# Tuning a nanobody against a DUF4440 protein

The target is a DUF4440 domain-containing protein from Pseudomonadota.

Target sequence: MPANVKAKDKMADPSIETVLEQLAAREPIFHRREFGTSREALEAMTDEGFWEIGASGRVYGRDFVIDNLIERYRDPEPHDWPCHDFTISRLADGLYRLSYILEEPGRRTRRTTLWRNTPEGWKILFHQGTVIV

Starting nanobody, numbered sequentially rather than by an antibody scheme: QLQLVESGGGLVQPGGSLRLSCEASGFTFSVNIMGWYRQAPGKQRELVAFIYNSGSTNYADSVKGRFTISRDNAKNTVYLQMNSLRPEDTAIYYCAKEPYDGAGSVGDSALYWGKGTPVTVSS

Predicted starting complex, target first:
Amino acid sequence: MPANVKAKDKMADPSIETVLEQLAAREPIFHRREFGTSREALEAMTDEGFWEIGASGRVYGRDFVIDNLIERYRDPEPHDWPCHDFTISRLADGLYRLSYILEEPGRRTRRTTLWRNTPEGWKILFHQGTVIV
Amino acid sequence: QLQLVESGGGLVQPGGSLRLSCEASGFTFSVNIMGWYRQAPGKQRELVAFIYNSGSTNYADSVKGRFTISRDNAKNTVYLQMNSLRPEDTAIYYCAKEPYDGAGSVGDSALYWGKGTPVTVSS
Repeated sequence: MPANVKAKDKMADPSIETVLEQLAAREPIFHRREFGTSREALEAMTDEGFWEIGASGRVYGRDFVIDNLIERYRDPEPHDWPCHDFTISRLADGLYRLSYILEEPGRRTRRTTLWRNTPEGWKILFHQGTVIV
Repeated sequence: QLQLVESGGGLVQPGGSLRLSCEASGFTFSVNIMGWYRQAPGKQRELVAFIYNSGSTNYADSVKGRFTISRDNAKNTVYLQMNSLRPEDTAIYYCAKEPYDGAGSVGDSALYWGKGTPVTVSS
């Protein structure tokens, strides 16, 4: 009987190195305009329960963030967004935590993001930024 | 261009009330967080209250229960109702457009301030 490699195939989970490459290409989230800037695109890249903590400790929900971004995307990015010192952990099947440093004029921040790999693509679940002093 | 114009300040006796207004222009008011700050002579400017575009509010402990922030998105206006005023509430009150400082922040999201409206609480 010939091997039937297609009858029970599932897409294999990518290696952690591949996941890091894919997620690093999306970071810093909401500044990679090639992934879309429309409401539809922003909804596609965010989990329905997405929320975040800003540098001040203020909490923002998905709808506020999307409304803010649509307004902000009317203007060009003011500078580049260099990222480095990426680390990644697989927390569960299809669930990843990413950390990195973001360089900005006059400050550096440590960013933590949670991502889920879904059949519709990567969706961010959570973001938190902390100023490095 | 962005403008924030406060009004409604004045002289009031302890225990009295004032209602401050701030008319905003030059930005999309209905999607932004708005706030009130105050600065007493010789003191640092401090947060009094802020209000999300949804209407959710937050207050400094010193004014909780006495002050109420509200907004009218149709008029691009934010309000501060100040009740049970005390001498320590004496300050210049500033309307502010709060920065978004989450993931999508562009780093130059500083507070934008009005010129302020003075409030004096004394006998």

All structures and effects on binding here are computed predictions, not measurements.

## 1. V106W

The binder's V106, in CDR3, rests against target residues R72, P78 and W81, and its backbone hydrogen-bonds to H79. The V106W candidate is predicted to engage the target about as strongly as the starting design, so valine stays.

Tryptophan reaches further along the target, adding D75, P76 and E77, but the H79 bond disappears. The wider footprint may merely offset what is lost.

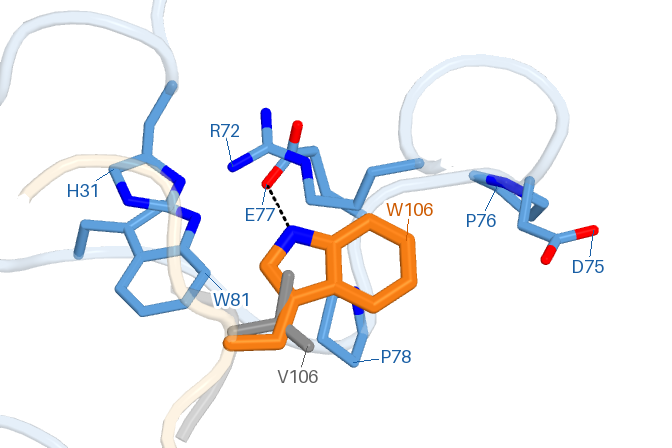
V106W, with the old side chain in gray, the new one in orange and target residues, including R72, P78 and W81, in blue. Here and below, any dashes link polar atoms that lie close in one sampled model; the text follows the consensus of the predictions, so the two can differ.

## 2. D101Q + G102K

In CDR3, D101 hydrogen-bonds to the target's A55, S56 and Y60, while G102 just grazes its E52, G54, Y60, R111 and H127. In the prediction, D101Q + G102K seems to bind far less strongly than the starting design and is dropped.

Neither new residue can be placed reliably. Lysine may be too large for the glycine's space, though this pair cannot separate the two changes.

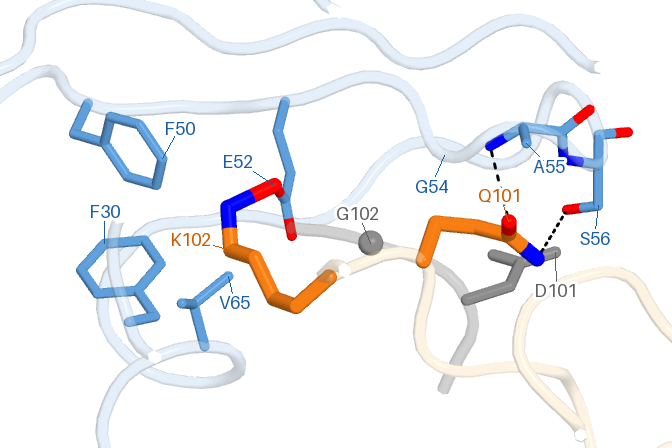
D101Q + G102K, with target residues including E52, G54, A55 and S56.

## 3. D108G

D108, further along CDR3, makes no lasting contact with the target. Variant D108G is modelled as roughly equivalent to the starting design and is not kept. Glycine makes no lasting contact either, which suggests this side chain matters little to the interface.

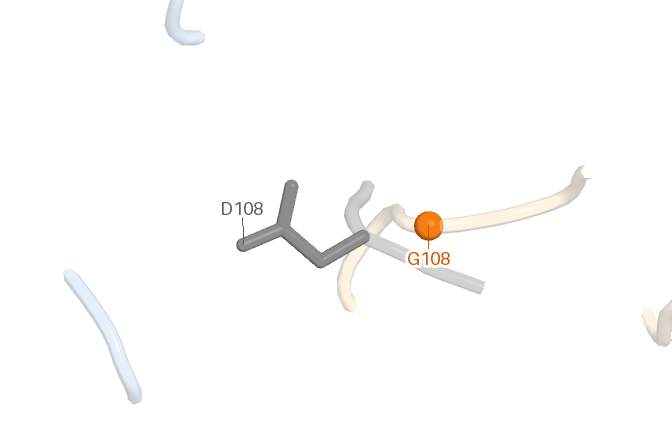
D108G, with no target residue near enough to draw.

## 4. N53I

N53, in CDR2, lies against the target's F64. With N53I in place, predicted binding is far weaker than for the starting design.

Isoleucine still touches F64, while the target's R58 trades contact with the binder's F50 and Y52 for P99. The target's acidic D63 and D67 are nearby, so a polar amide may suit this spot better than a branched hydrocarbon.

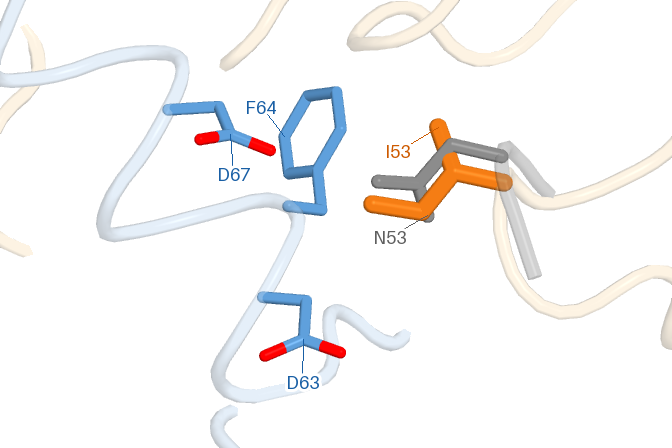
N53I, with the old binder overlaid on the new pose beside target residues D63, F64 and D67.

## 5. G102S

This candidate changes only G102, the CDR3 glycine that skims the target around E52, Y60 and H127. Modelled in the complex, G102S appears to be a far weaker binder than the starting design.

The serine's placement is uncertain. The likely reading is that even a small side chain crowds this site, or that the loop needs a backbone shape that favors glycine.

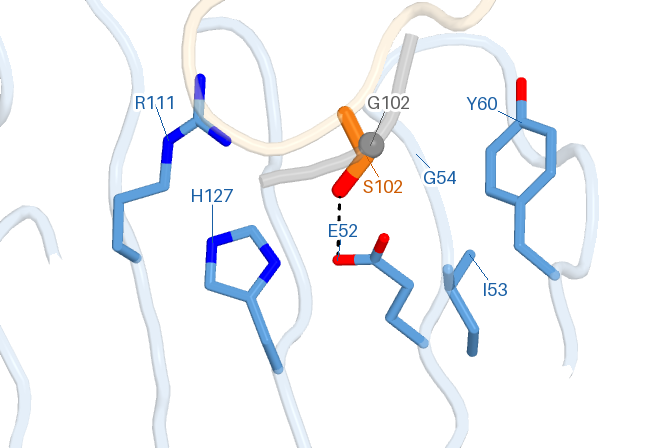
G102S among target residues including E52, G54, Y60, R111 and H127.

## 6. S105Y

S105, in CDR3, holds the target's H31 through a backbone hydrogen bond. S105Y is expected to leave the nanobody binding less tightly than the starting design.

Tyrosine keeps that bond and adds contact with the target's R107, so the contacts do not explain the decline.

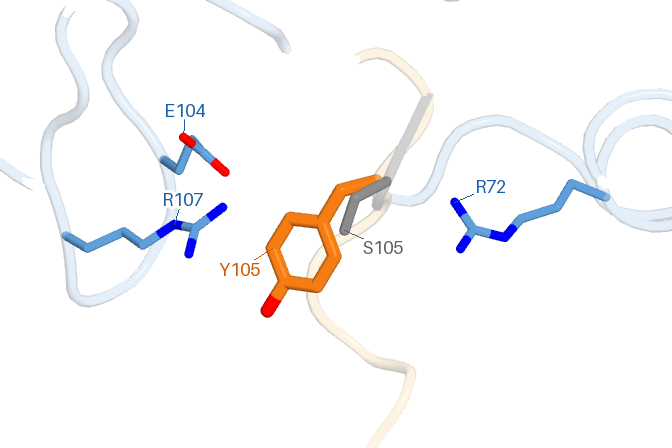
S105Y near target residues R72, E104 and R107.

## 7. I33W

I33, in CDR1, sits against the target's aromatic Y60 and F64. The I33W candidate is predicted to engage the target less strongly than the starting design.

Tryptophan touches both rings, but the binder's F50 and Y52 come away from the target's R58, and Y52 loses its hydrogen bond to the target's V59 backbone. The extra bulk probably displaces CDR2.

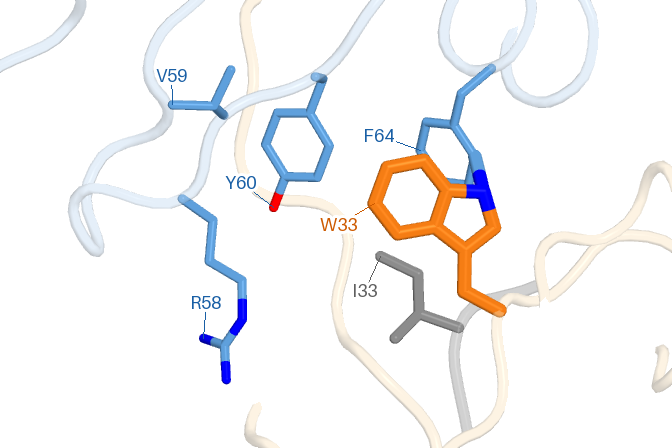
I33W beside target residues R58, V59, Y60 and F64.

## 8. F50M

F50, in CDR2, leans on the target's R58. In the model, F50M seems to bind less strongly than the starting design, which remains the best design so far.

Methionine only brushes R58, and the binder's Y52 again loses its hold on R58 and V59. A flat ring may support the arginine better than a flexible chain does.

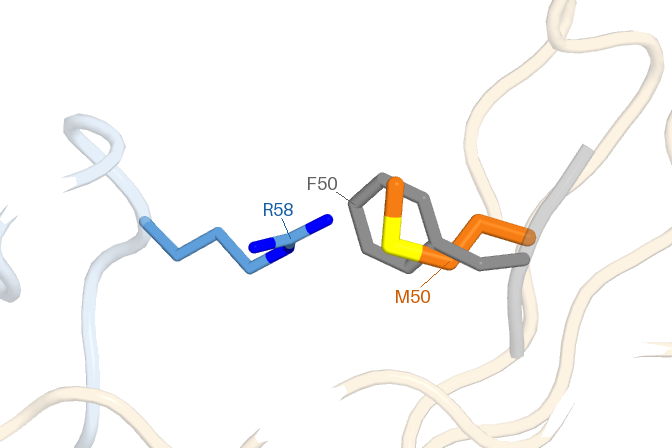
F50M next to target residue R58.

## 9. V106N

This change puts a small amide in place of the CDR3 valine that touches the target's R72, P78 and W81. Variant V106N behaves as an improved binder in the prediction and becomes the best design so far.

Asparagine stays against R72 and P78 and hydrogen-bonds to R72, giving up W81 and H79. Elsewhere, the binder's V31 gains a backbone bond to the target's N68. A compact polar group plausibly suits the charged arginine better than valine does.

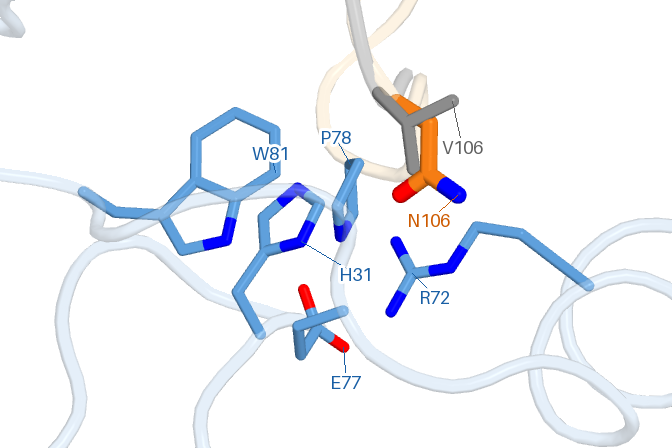
V106N with target residues including R72, P78 and W81.

## 10. Y52H

Y52, in CDR2, contacts the target's R58 and hydrogen-bonds to its V59 backbone. With Y52H in place, computed binding is far weaker than for the best design so far.

Histidine makes neither contact and scarcely reaches the target's F64. The binder's N53 also leaves F64, and its V31 loses the new backbone bond. The shorter ring probably cannot span the distance that tyrosine's hydroxyl covers.

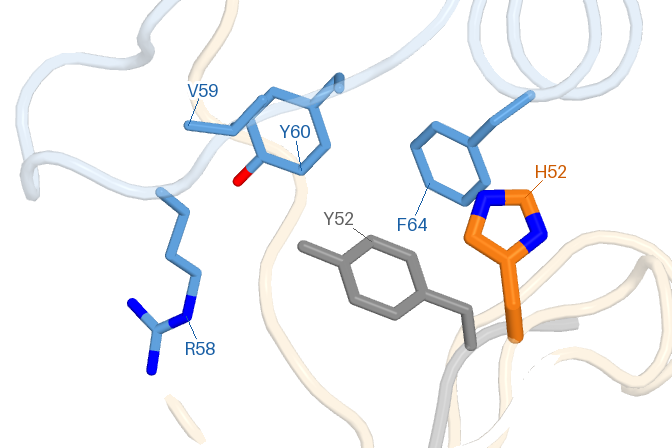
Y52H beside target residues R58, V59, Y60 and F64.

## 11. N32T

N32 sits in CDR1 without any consistent target contact. Modelled with the target, N32T appears to be a stronger binder than the best design so far, and it is carried forward with V106N.

Threonine also makes no consistent contact, but its neighbor V31 now nestles against the target's N68. The benefit may be indirect, through the shape of CDR1.

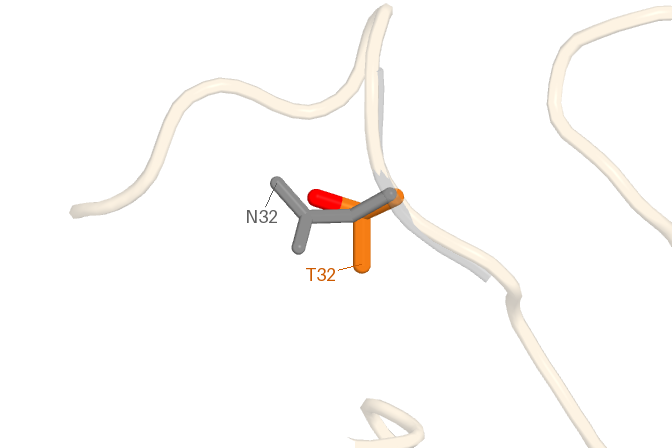
N32T, with no target residue within drawing range.

## 12. Y100L + N106M

In CDR3, Y100 hydrogen-bonds to the target's E52 and lies against its Y60, F64 and V65. The binder's N106 touches the target's R72 and P78, now without the hydrogen bond. Y100L + N106M is expected to leave binding far weaker than in the best design so far.

Leucine retains only Y60 and F64. Methionine moves to the target's P28, H31, W81, L102 and R111, and the binder's S105 loses its bond to H31. Either the missing E52 bond or the rearranged loop could be responsible.

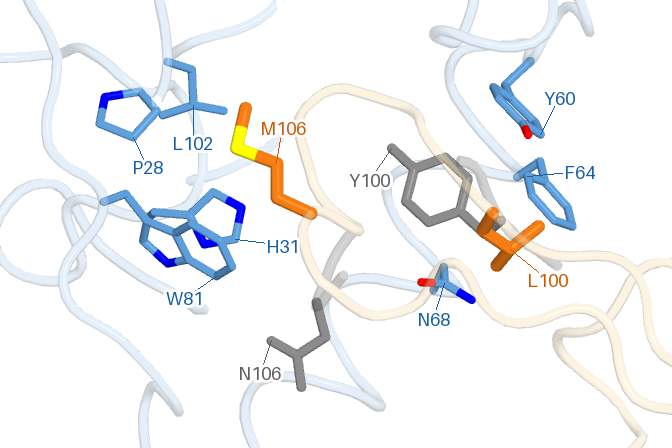
Y100L + N106M with target residues including H31, Y60, F64 and W81.

## 13. N106V

This candidate restores the original valine at binder position 106, where asparagine touches the target's R72 and P78. N106V is predicted to engage the target less strongly than the best design so far.

Valine keeps both contacts and regains the target's W81. The result agrees with candidate 9 and suggests that a small polar group is worth more here than added hydrophobic contact.

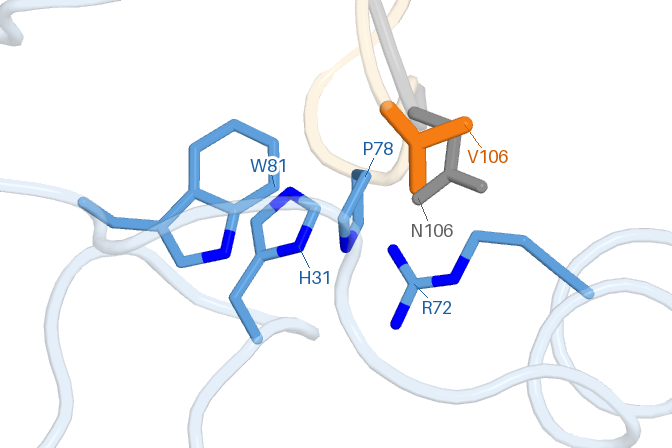
N106V near target residues H31, R72, P78 and W81.

## 14. T57A + A110R

Neither T57 in CDR2 nor A110 in CDR3 has a stable contact with the target. In the prediction, T57A + A110R seems to bind more strongly than the best design so far, and both changes are kept.

The new residues form no stable contacts either. The binder's Y100 picks up the target's N68, while its N106 lets go of the target's P78. These small shifts do not explain the gain, and neither change can be credited alone.

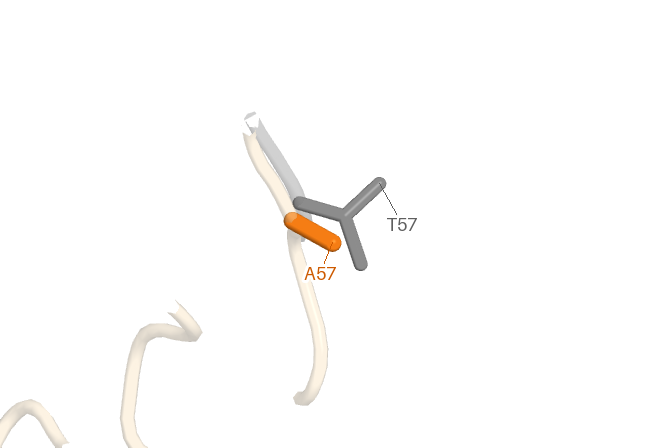
T57A, with no target residue close enough to show.

## 15. V31Y

V31, in CDR1, fits against D67, N68 and E71 on a target helix. Variant V31Y is modelled as a badly compromised binder relative to the best design so far.

Tyrosine keeps the backbone bond to N68 but loses the close fit against it, and the binder's T28 no longer rests on the target's E71. The ring is probably too large for CDR1 to sit snugly on the helix.

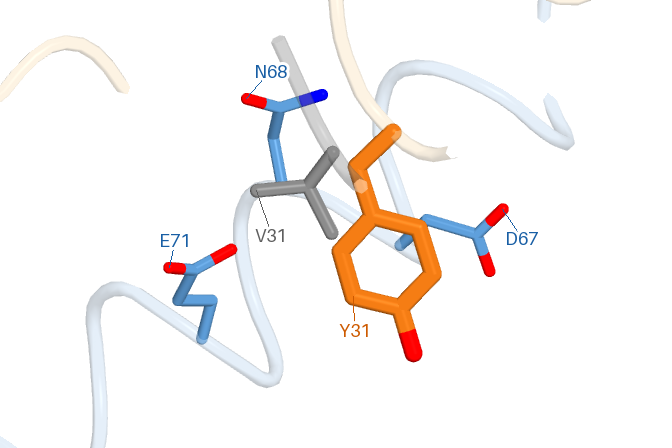
V31Y beside target residues D67, N68 and E71.

## 16. D101A

The binder's D101 uses both side chain and backbone to hydrogen-bond with the target's A55, S56 and Y60. With D101A in place, predicted binding is about the same as for the best design so far, so aspartate stays.

Alanine loses the side-chain bonds but keeps the backbone bonds to A55 and Y60, which may be the ones that matter. Together with G102S, this points toward G102K as the trouble in candidate 2, although D101Q is untested alone.

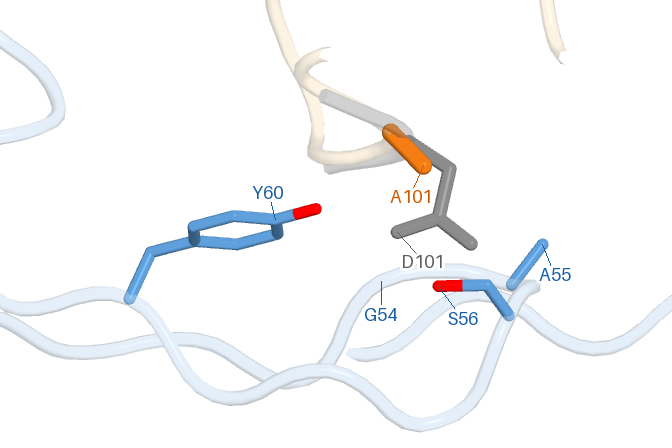
D101A with target residues G54, A55, S56 and Y60.

## 17. N106Y

The binder's N106 now touches only the target's R72. N106Y is expected to leave the nanobody binding less tightly than the best design so far.

Tyrosine spreads across the target's H31, R72, D75 to P78 and W81, and hydrogen-bonds to its R33, E77 and D75 backbone. These contacts do not account for the loss, though fitting in the ring may strain CDR3. As with tryptophan, touching more brings no predicted gain.

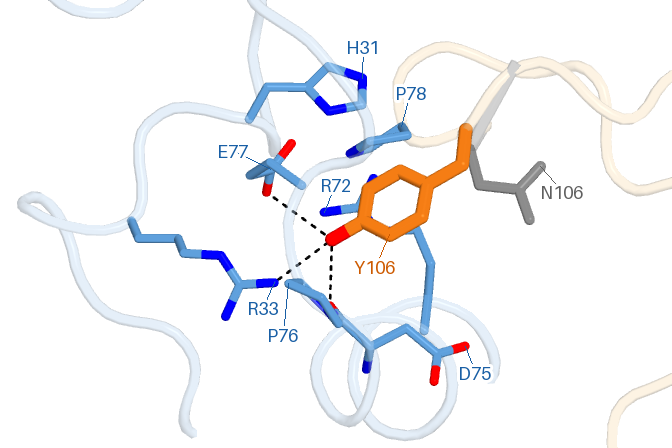
N106Y among target residues including R33, R72, D75 and E77.

## 18. Y52Q

The binder's Y52 still bonds to the target's V59 backbone, and its ring now rests on the target's F64. Modelled in the complex, Y52Q appears to be a weaker binder than the best design so far.

Glutamine hardly reaches V59, and the binder's F50 loses contact with the target's R58. Like histidine, it can donate a hydrogen bond but seems to lack tyrosine's reach.

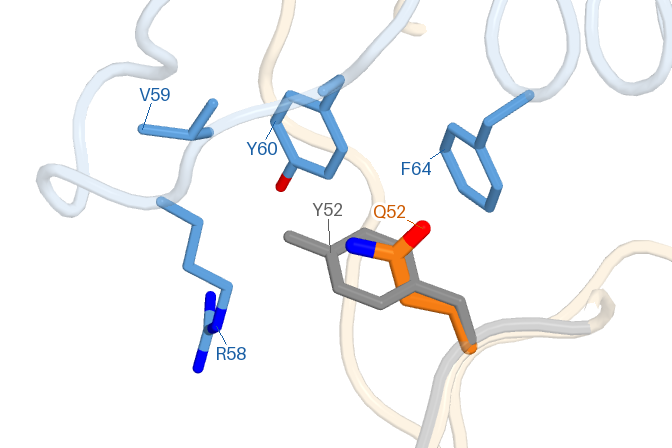
Y52Q beside target residues R58, V59, Y60 and F64.

## The final design

The best design overall is candidate 14, which carries N32T + T57A + V106N + A110R. It is predicted to bind far more strongly than the starting design, and its interface is modelled with confidence.

Final sequence: QLQLVESGGGLVQPGGSLRLSCEASGFTFSVTIMGWYRQAPGKQRELVAFIYNSGSANYADSVKGRFTISRDNAKNTVYLQMNSLRPEDTAIYYCAKEPYDGAGSNGDSRLYWGKGTPVTVSS

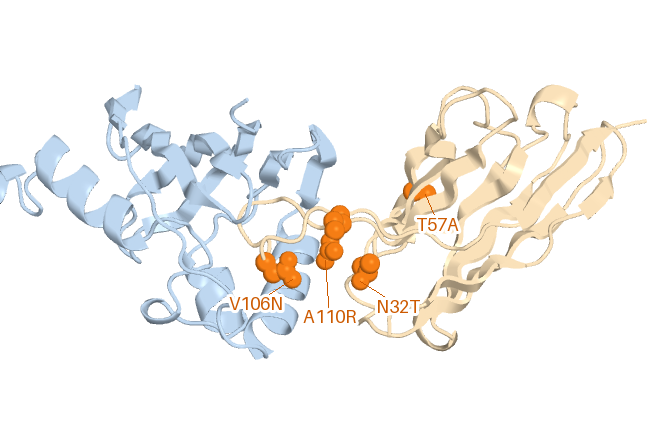
The whole final complex, with the target in pale blue, the binder in pale orange and side chains that differ from the start as orange spheres.

## What this target wants from a binder

The predictions favor a CDR3 that lies close to the target and bonds largely through its backbone, from P99 to S105. Within that stretch they favor glycine at 102 and serine over tyrosine at 105, while 101 tolerates alanine. The binder's Y100 looks central, linking the target's E52 to its Y60 and F64, although it is changed only as part of a pair. At binder position 106, beside the target's R72, compact polar asparagine does best.

In CDR1, modest hydrophobic side chains at 31 and 33 suit the target's helix and aromatic patch. In CDR2, the predictions favor F50 against the target's R58, Y52 reaching its V59 backbone, and polar N53, which hydrogen-bonds to its D67 in the final model. Away from direct contact, they favor the binder's T32 and the pairing of A57 with R110.

The changes to avoid are those that crowd or loosen this fit: large rings at binder positions 31, 33 and 105, a side chain at 102, isoleucine at 53, or smaller replacements for F50 and Y52. Extra contact alone is a poor guide, since the bulky residues at 106 touch more of the target without improving predicted binding.